# A helical minibinder against dihydroneopterin aldolase

This site on dihydroneopterin aldolase poses a problem of mixed chemistry. Small nonpolar side chains lie among charged ones and accessible backbone groups, spread over strands, loops and a helix. A binder has to cover this surface while making up for the water it strips from polar atoms.

Target sequence: MATIEMEVAVQTEIGIAPSEQGRVQALTVTLAVEVANRHSDAAARSGQISDTLDYGRMRQIVHEVFAERRWNLLEEVTTTIRDRIRALNHVESARVGITKYHPWADVARLTLTR

Starting binder, 78 residues long: SGKSLKEQFAELFGERMDLQSQYLSVFNALDAAKAAGAPSEEVSRLEKELGEVGKKLLPVLRQVRDVARKIREEAAAQ

Structure prediction before any mutation:
């Protein structure tokens, strides 16, 4: 079992608050993914365990999801990213966090993890 | 004469990546200035710069989505 942790910087328009309309926000997407690295329960393959630790594809999924549309809710985009990563071969589990910065003057950051 | 939708997408995607890099650079500079207790004039200048990059980036983000949508619609019409 292997764990992949990744932070991806994203800049996008997101949210339903009036102050969020018509402007770009910086977000941090945090991935924590557990991958089976020696045995596949799904299939016997000749040769070695293929390199299924495709963290490049995980990064690409993050950017693809944000590029598909303007997202209103952190919950929706977070869950979409998580579900697509969980659908990758050999992924045992995945958690996804998305951080907004200074959503209010007295809050330095807000992270939603799913 | 015109560029194909795929060519338009590639150019816009490249422009988006360049502007996102600029935005991130200014965002990090602003964060560092605040942490260092920089003068309010310096912080305000960086906030204005971040806003200016964001104003350039937003229409490019929307154009990428629009071209991607047109590509999907063209494929679905076949």
């Amino acid at each position: 079992m292997a764990t992949i942790e990744m932070e991806v910087a994203v800049q996008t328009e997101i949210g339903i608050a009036p102050s969020e309309q018509g402007r770009v926000q910086a977000l941090t997407v945090t991935l924590a993914v557990e991958v089976a690295n020696r045995h596949s329960d799904a299939a016997a393959r000749s040769g070695q365990i293929s390199d299924t630790l495709d963290y490049g594809r995980m990064r690409q999924i993050v950017h693809e999801v944000f590029a598909e549309r303007r997202w209103n809710l952190l919950e929706e985009v977070t869950t979409t990213i998580r579900d697509r990563i969980r659908a990758l071969n050999h992924v045992e589990s995945a958690r996804v966090g998305i951080t907004k910065y200074h959503p209010w003057a007295d809050v330095a950051r807000l992270t939603l993890t799913r | 004469s015109g560029k194909s939708l795929k060519e338009q997408f590639a150019e816009l995607f490249g422009e988006r990546m360049d502007l996102q890099s600029q935005y991130l650079s200014v965002f990090n500079a602003l964060d560092a200035a605040k942490a260092a207790g920089a003068p309010s004039e310096e912080v305000s200048r960086l906030e204005k710069e971040l806003g200016e990059v964001g104003k350039k980036l937003l229409p490019v983000l929307r154009q990428v989505r629009d071209v991607a949508r047109k590509i999907r619609e063209e494929a679905a019409a076949q």

None of these binders has been made or tested; all structures and binding effects are computed. Each trial makes one change to the reference, the best design so far, which is initially the starting binder.

## Helix 2 and the target's loops

Logged G to Y at position 54. Predicted affinity for the target: greatly worsened. The glycine only grazes target V24, and with tyrosine the binder cannot be placed reliably on the target. There may be too little room for a ring, although no dependable contacts are available to confirm this.

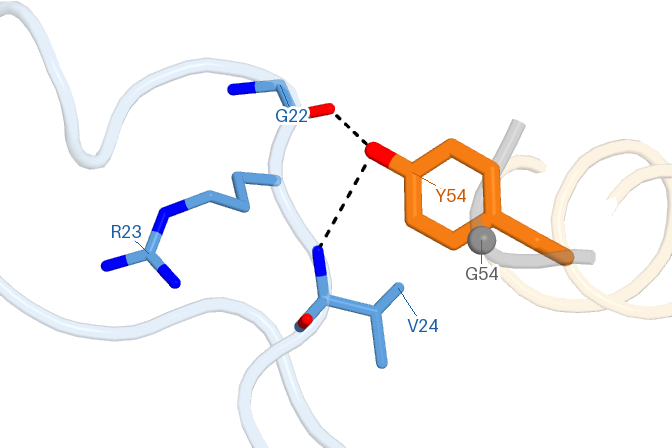
G to Y at position 54, with the old residue in gray, the new in orange, and target G22, R23 and V24 in blue. Here and below, any dashes link polar atoms that lie close in one sampled model; a bond that most other predictions lack is treated as absent in the text.

With R to K at position 72, the modelled complex seems just as tightly bound. The arginine, late in helix 2, brushes target E68, while lysine lies near the likewise positive target R84. Neither appears to contribute much, and R72 stays.

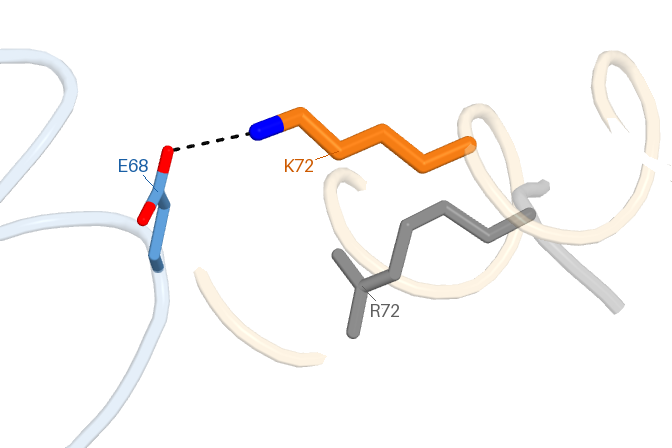
R to K at position 72, beside target E68.

With L to K installed at position 61, the binder is expected to prove inferior. Leucine rests against target T12. Lysine keeps that contact and hydrogen-bonds to the backbone of target Q11, but binder R65 loses touch with target R70. Partly burying a charge probably costs more than the new bond returns, so L61 remains.

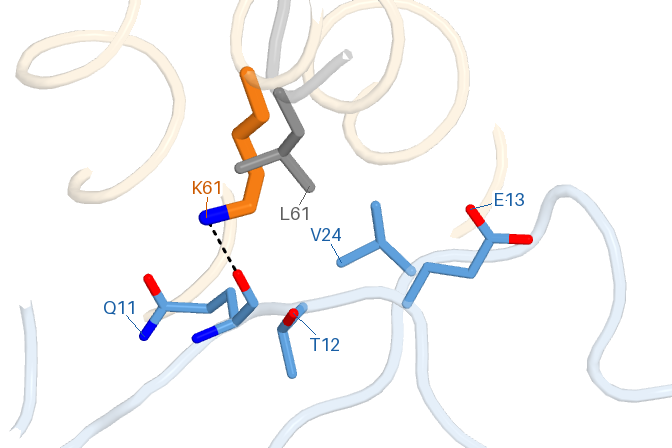
L to K at position 61, with target Q11, T12, E13 and V24.

## Helix 1 and the target's strands

For Y to F at position 23, affinity is estimated to be higher than that of the reference. Both rings lie against target Q11, V24 and A26, but phenylalanine gives up tyrosine's hydrogen bond to the V24 backbone. The contacts alone do not explain the gain; perhaps that bond fails to repay the cost of taking the hydroxyl out of water. The F23 variant becomes the reference.

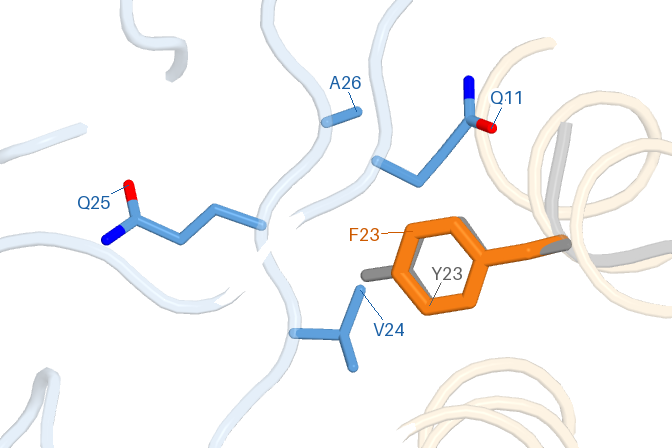
Y to F at position 23, with target Q11, V24, Q25 and A26.

Entry for F to M at position 23. Predicted verdict: an equivalent binder. Methionine holds target Q11 and V24 but misses A26. Elsewhere, binder F13 gains contact with target H63 and A67, and binder M17 with H63, possibly compensating. F23 is kept.

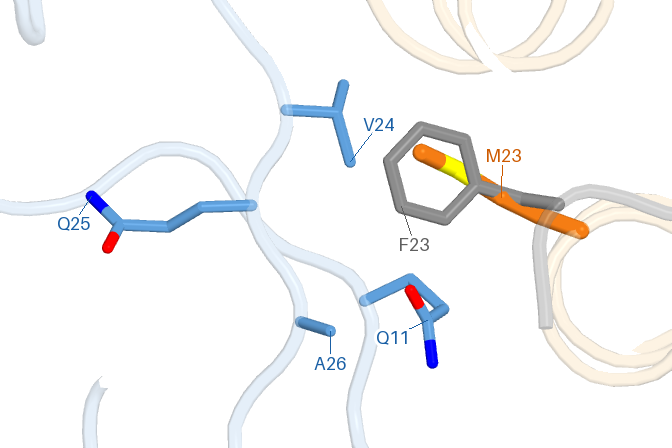
F to M at position 23, with target Q11, V24, Q25 and A26.

## Along both binder helices

Logged L to Y at position 58. Computed affinity: worsened. Leucine, on helix 2, nestles against target loop residues E13, G22 and V24. Tyrosine loses V24, and the salt bridge from binder R62 to target E13 disappears. Binder R65 gains a hydrogen bond to target T12 but leaves target E68. The larger ring seems to unsettle its neighbours, and the reference retains L58.

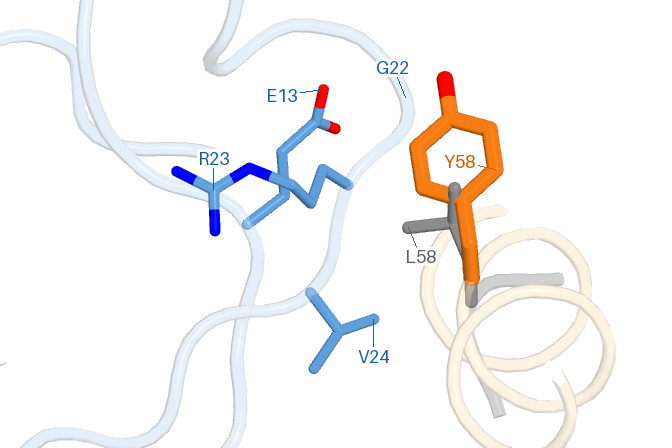
L to Y at position 58, with target E13, G22, R23 and V24.

With E to Q at position 15, the predicted complex seems about as tightly bound. Neither side chain makes lasting contact with the target from this helix 1 position, which probably explains why removing the charge matters little. E15 stays.

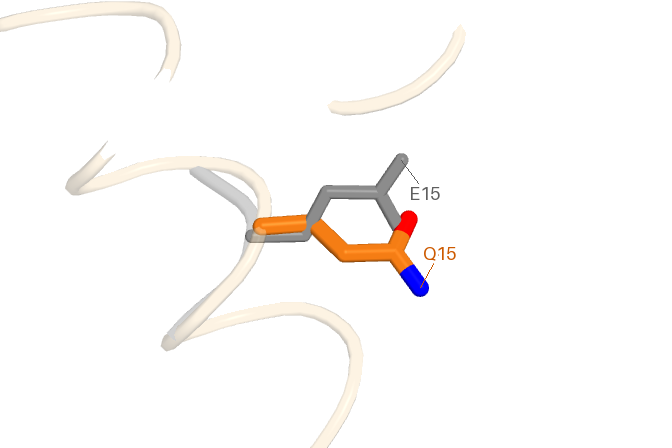
E to Q at position 15, with no target residue near enough to draw.

With L to F installed at position 61, the binder is predicted to be far inferior. In the current reference, leucine touches target T12 and V24; phenylalanine keeps both and adds Q11. These contacts do not account for so large a loss, though a rigid, bulky ring may fit poorly between the proteins. L61 is retained.

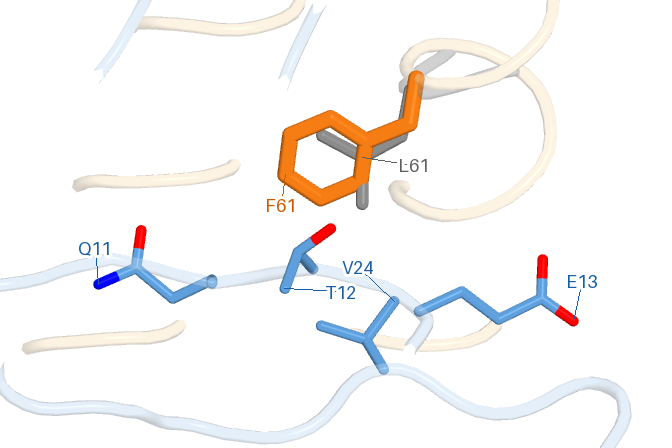
L to F at position 61, with target Q11, T12, E13 and V24.

## Helix 2 and the charged patch

For R to W at position 65, estimated affinity is much higher than that of the reference. Arginine lies against target A67, E68, R69 and R70, where a helix runs into a loop. Tryptophan keeps A67, R69 and R70, exchanges E68 for target E13, and hydrogen-bonds to the target backbone at F66 and R69. Binder F9 now meets target A67 and binder F13 meets target H63 and A67, although binder F23 loses target A26.

The broad, neutral indole plausibly suits this patch because it offers a packing surface and a hydrogen-bond donor without bringing positive charge to the target's arginines. W65 joins F23 in the reference.

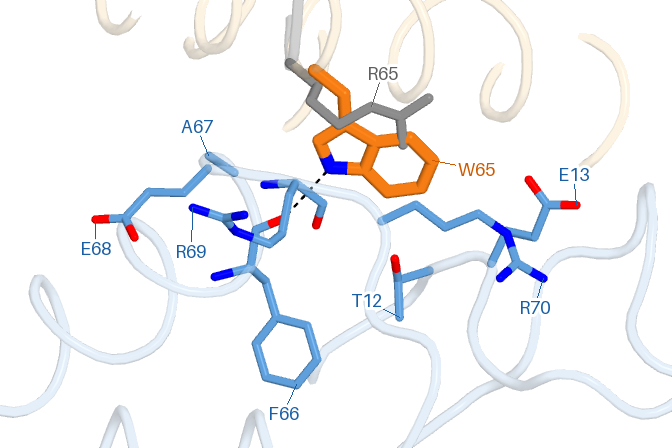
R to W at position 65, with target E13, F66, A67, E68, R69 and R70.

Entry for L to I at position 61. Computed verdict: an equivalent binder. Both isomers sit against target T12. Taken with the lysine and phenylalanine trials, this suggests a preference for a medium-sized aliphatic side chain. L61 stays.

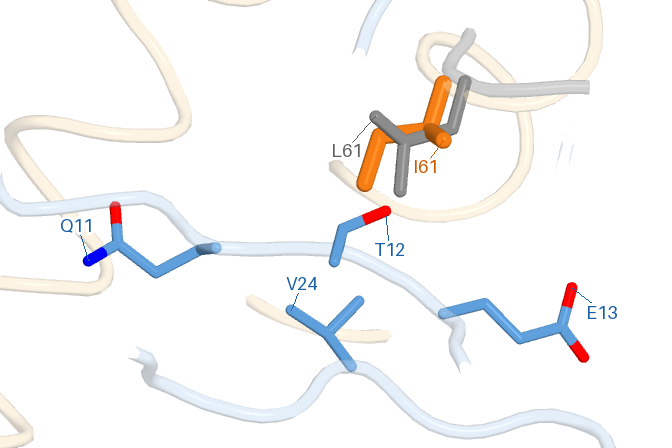
L to I at position 61, with target Q11, T12, E13 and V24.

Logged R to D at position 72. Predicted affinity: maintained. In this reference, arginine hydrogen-bonds to the backbone of target E68 but also approaches the positive target R69. Aspartate has no persistent contact, so the lost bond and the relieved repulsion may cancel. The change is not carried forward.

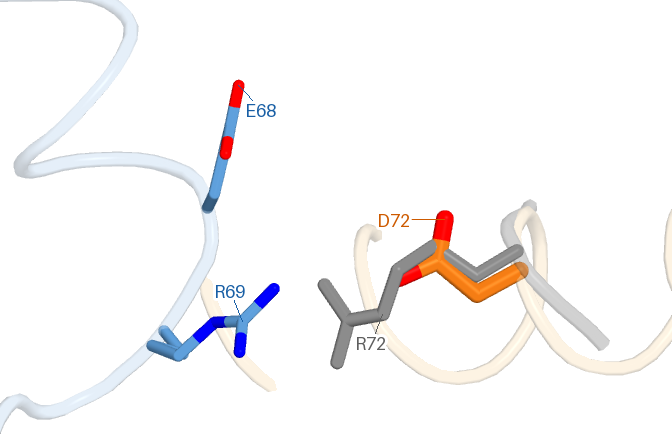
R to D at position 72, with target E68 and R69.

With R to N at position 72, the modelled complex seems no tighter or looser. Neutral asparagine also gives up the bond to target E68 and the approach to R69, finding no stable partner. Positive, negative and neutral residues all appear acceptable here, and R72 remains.

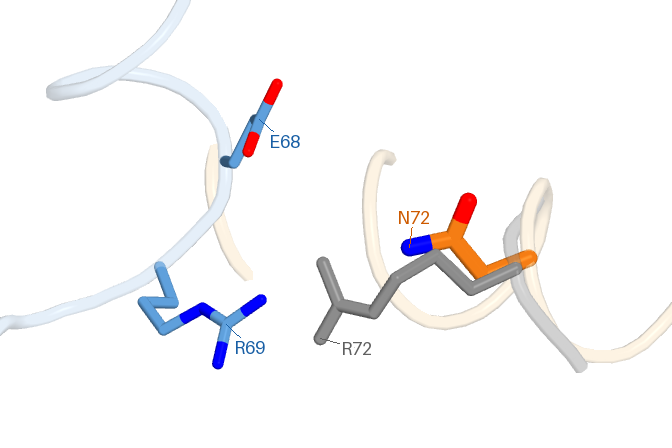
R to N at position 72, with target E68 and R69.

With R to M installed at position 62, the binder is expected to prove equivalent. Arginine forms a salt bridge with target E13, whereas methionine does not settle against the target. The bridge seems dispensable, perhaps because water competes for both charges. The reference keeps R62.

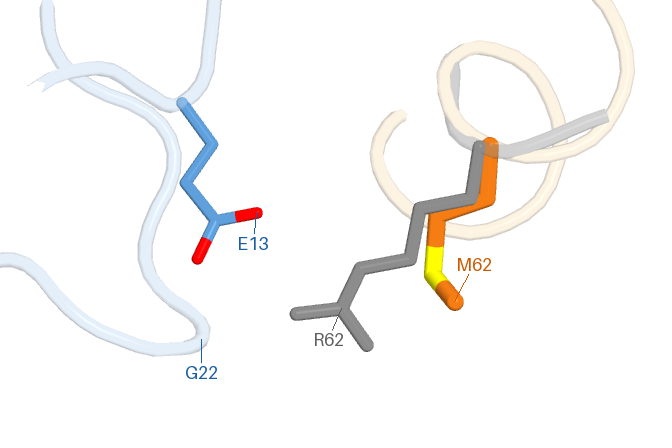
R to M at position 62, with target E13 and G22.

## The contact face of helix 1

For Q to N at position 20, affinity is estimated to be close to that of the reference. Glutamine leans on target strand residue Q11 and hydrogen-bonds to its backbone. The shorter asparagine still touches and hydrogen-bonds to Q11, apparently serving just as well. Q20 stays.

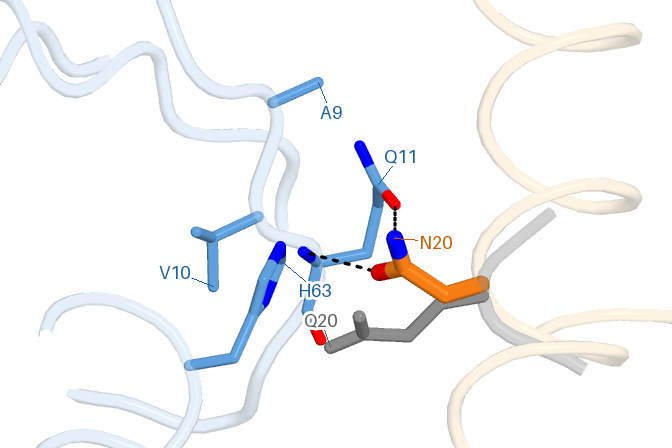
Q to N at position 20, with target A9, V10, Q11 and H63.

Entry for F to Y at position 27. Predicted verdict: an equivalent binder. Either ring covers target A26, though with tyrosine, binder Q20 loses its bond to the backbone of target Q11. A hydroxyl seems better tolerated here than at position 23, but F27 is kept.

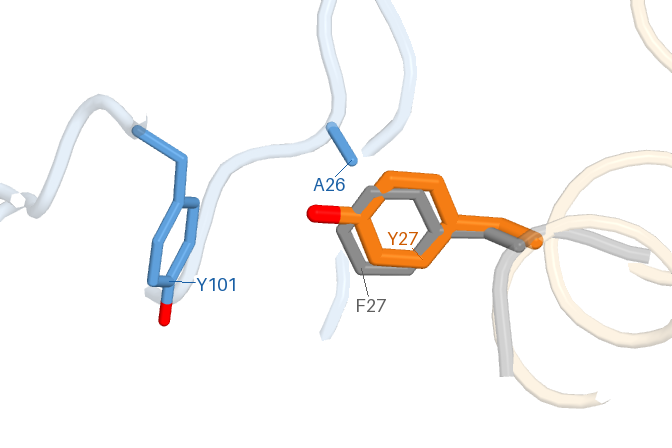
F to Y at position 27, with target A26 and Y101.

Logged F to L at position 9. Modelled affinity: maintained. Phenylalanine reaches target A67, while leucine makes no consistent contact. Binder F13 and M17 lose target H63, but binder F23 gains target Q25 and A26. Contact seems to shift from the target's helix toward its strand at little cost. F9 remains.

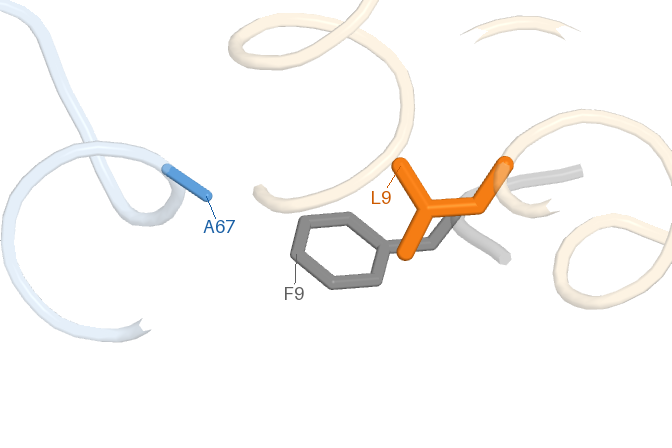
F to L at position 9, beside target A67.

With Q to S at position 20, the computed complex seems just as tightly bound. Serine still touches target Q11 but lacks glutamine's hydrogen bond to its backbone, suggesting that this bond adds little. The reference is unchanged.

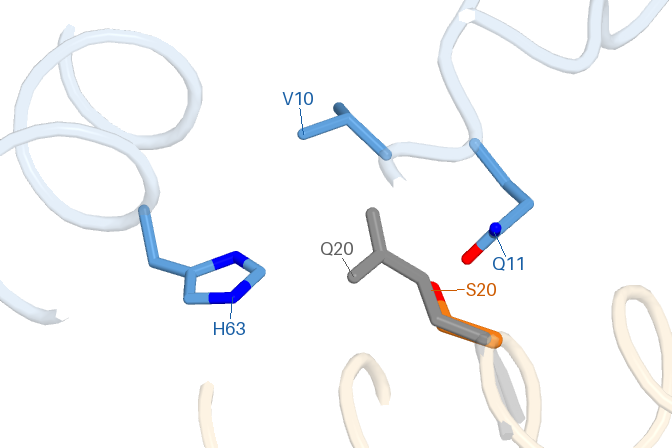
Q to S at position 20, with target V10, Q11 and H63.

## The whole interface

The best design carries Y to F at position 23 and R to W at position 65. It is predicted to bind far better than the starting binder, and its interface is modelled with confidence.

Final sequence: SGKSLKEQFAELFGERMDLQSQFLSVFNALDAAKAAGAPSEEVSRLEKELGEVGKKLLPVLRQVWDVARKIREEAAAQ

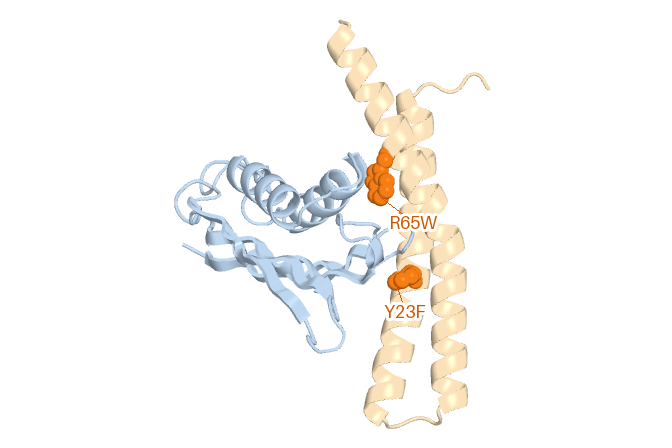
The final complex, with the target in pale blue, the binder in pale orange and the changed side chains as orange spheres.

The predictions favor a binder that meets this target with well-fitted, largely nonpolar side chains at positions 23, 58, 61 and 65. Tryptophan at 65 covers the end of the target's helix and bonds to its backbone. Phenylalanine or methionine at 23 suits target Q11 and V24, leucine at 58 fits the loops, and leucine or isoleucine at 61 rests on target T12. Binder positions 9, 15, 20, 27, 62 and 72 tolerate the changes tried, even where a hydrogen bond or salt bridge is lost.

The predictions argue against tyrosine at 23 and lysine at 61, despite the hydrogen bonds they make, and against arginine at 65. They also favor keeping position 54 small and avoiding aromatic rings at 54, 58 and 61, where helix 2 appears to have little room to spare.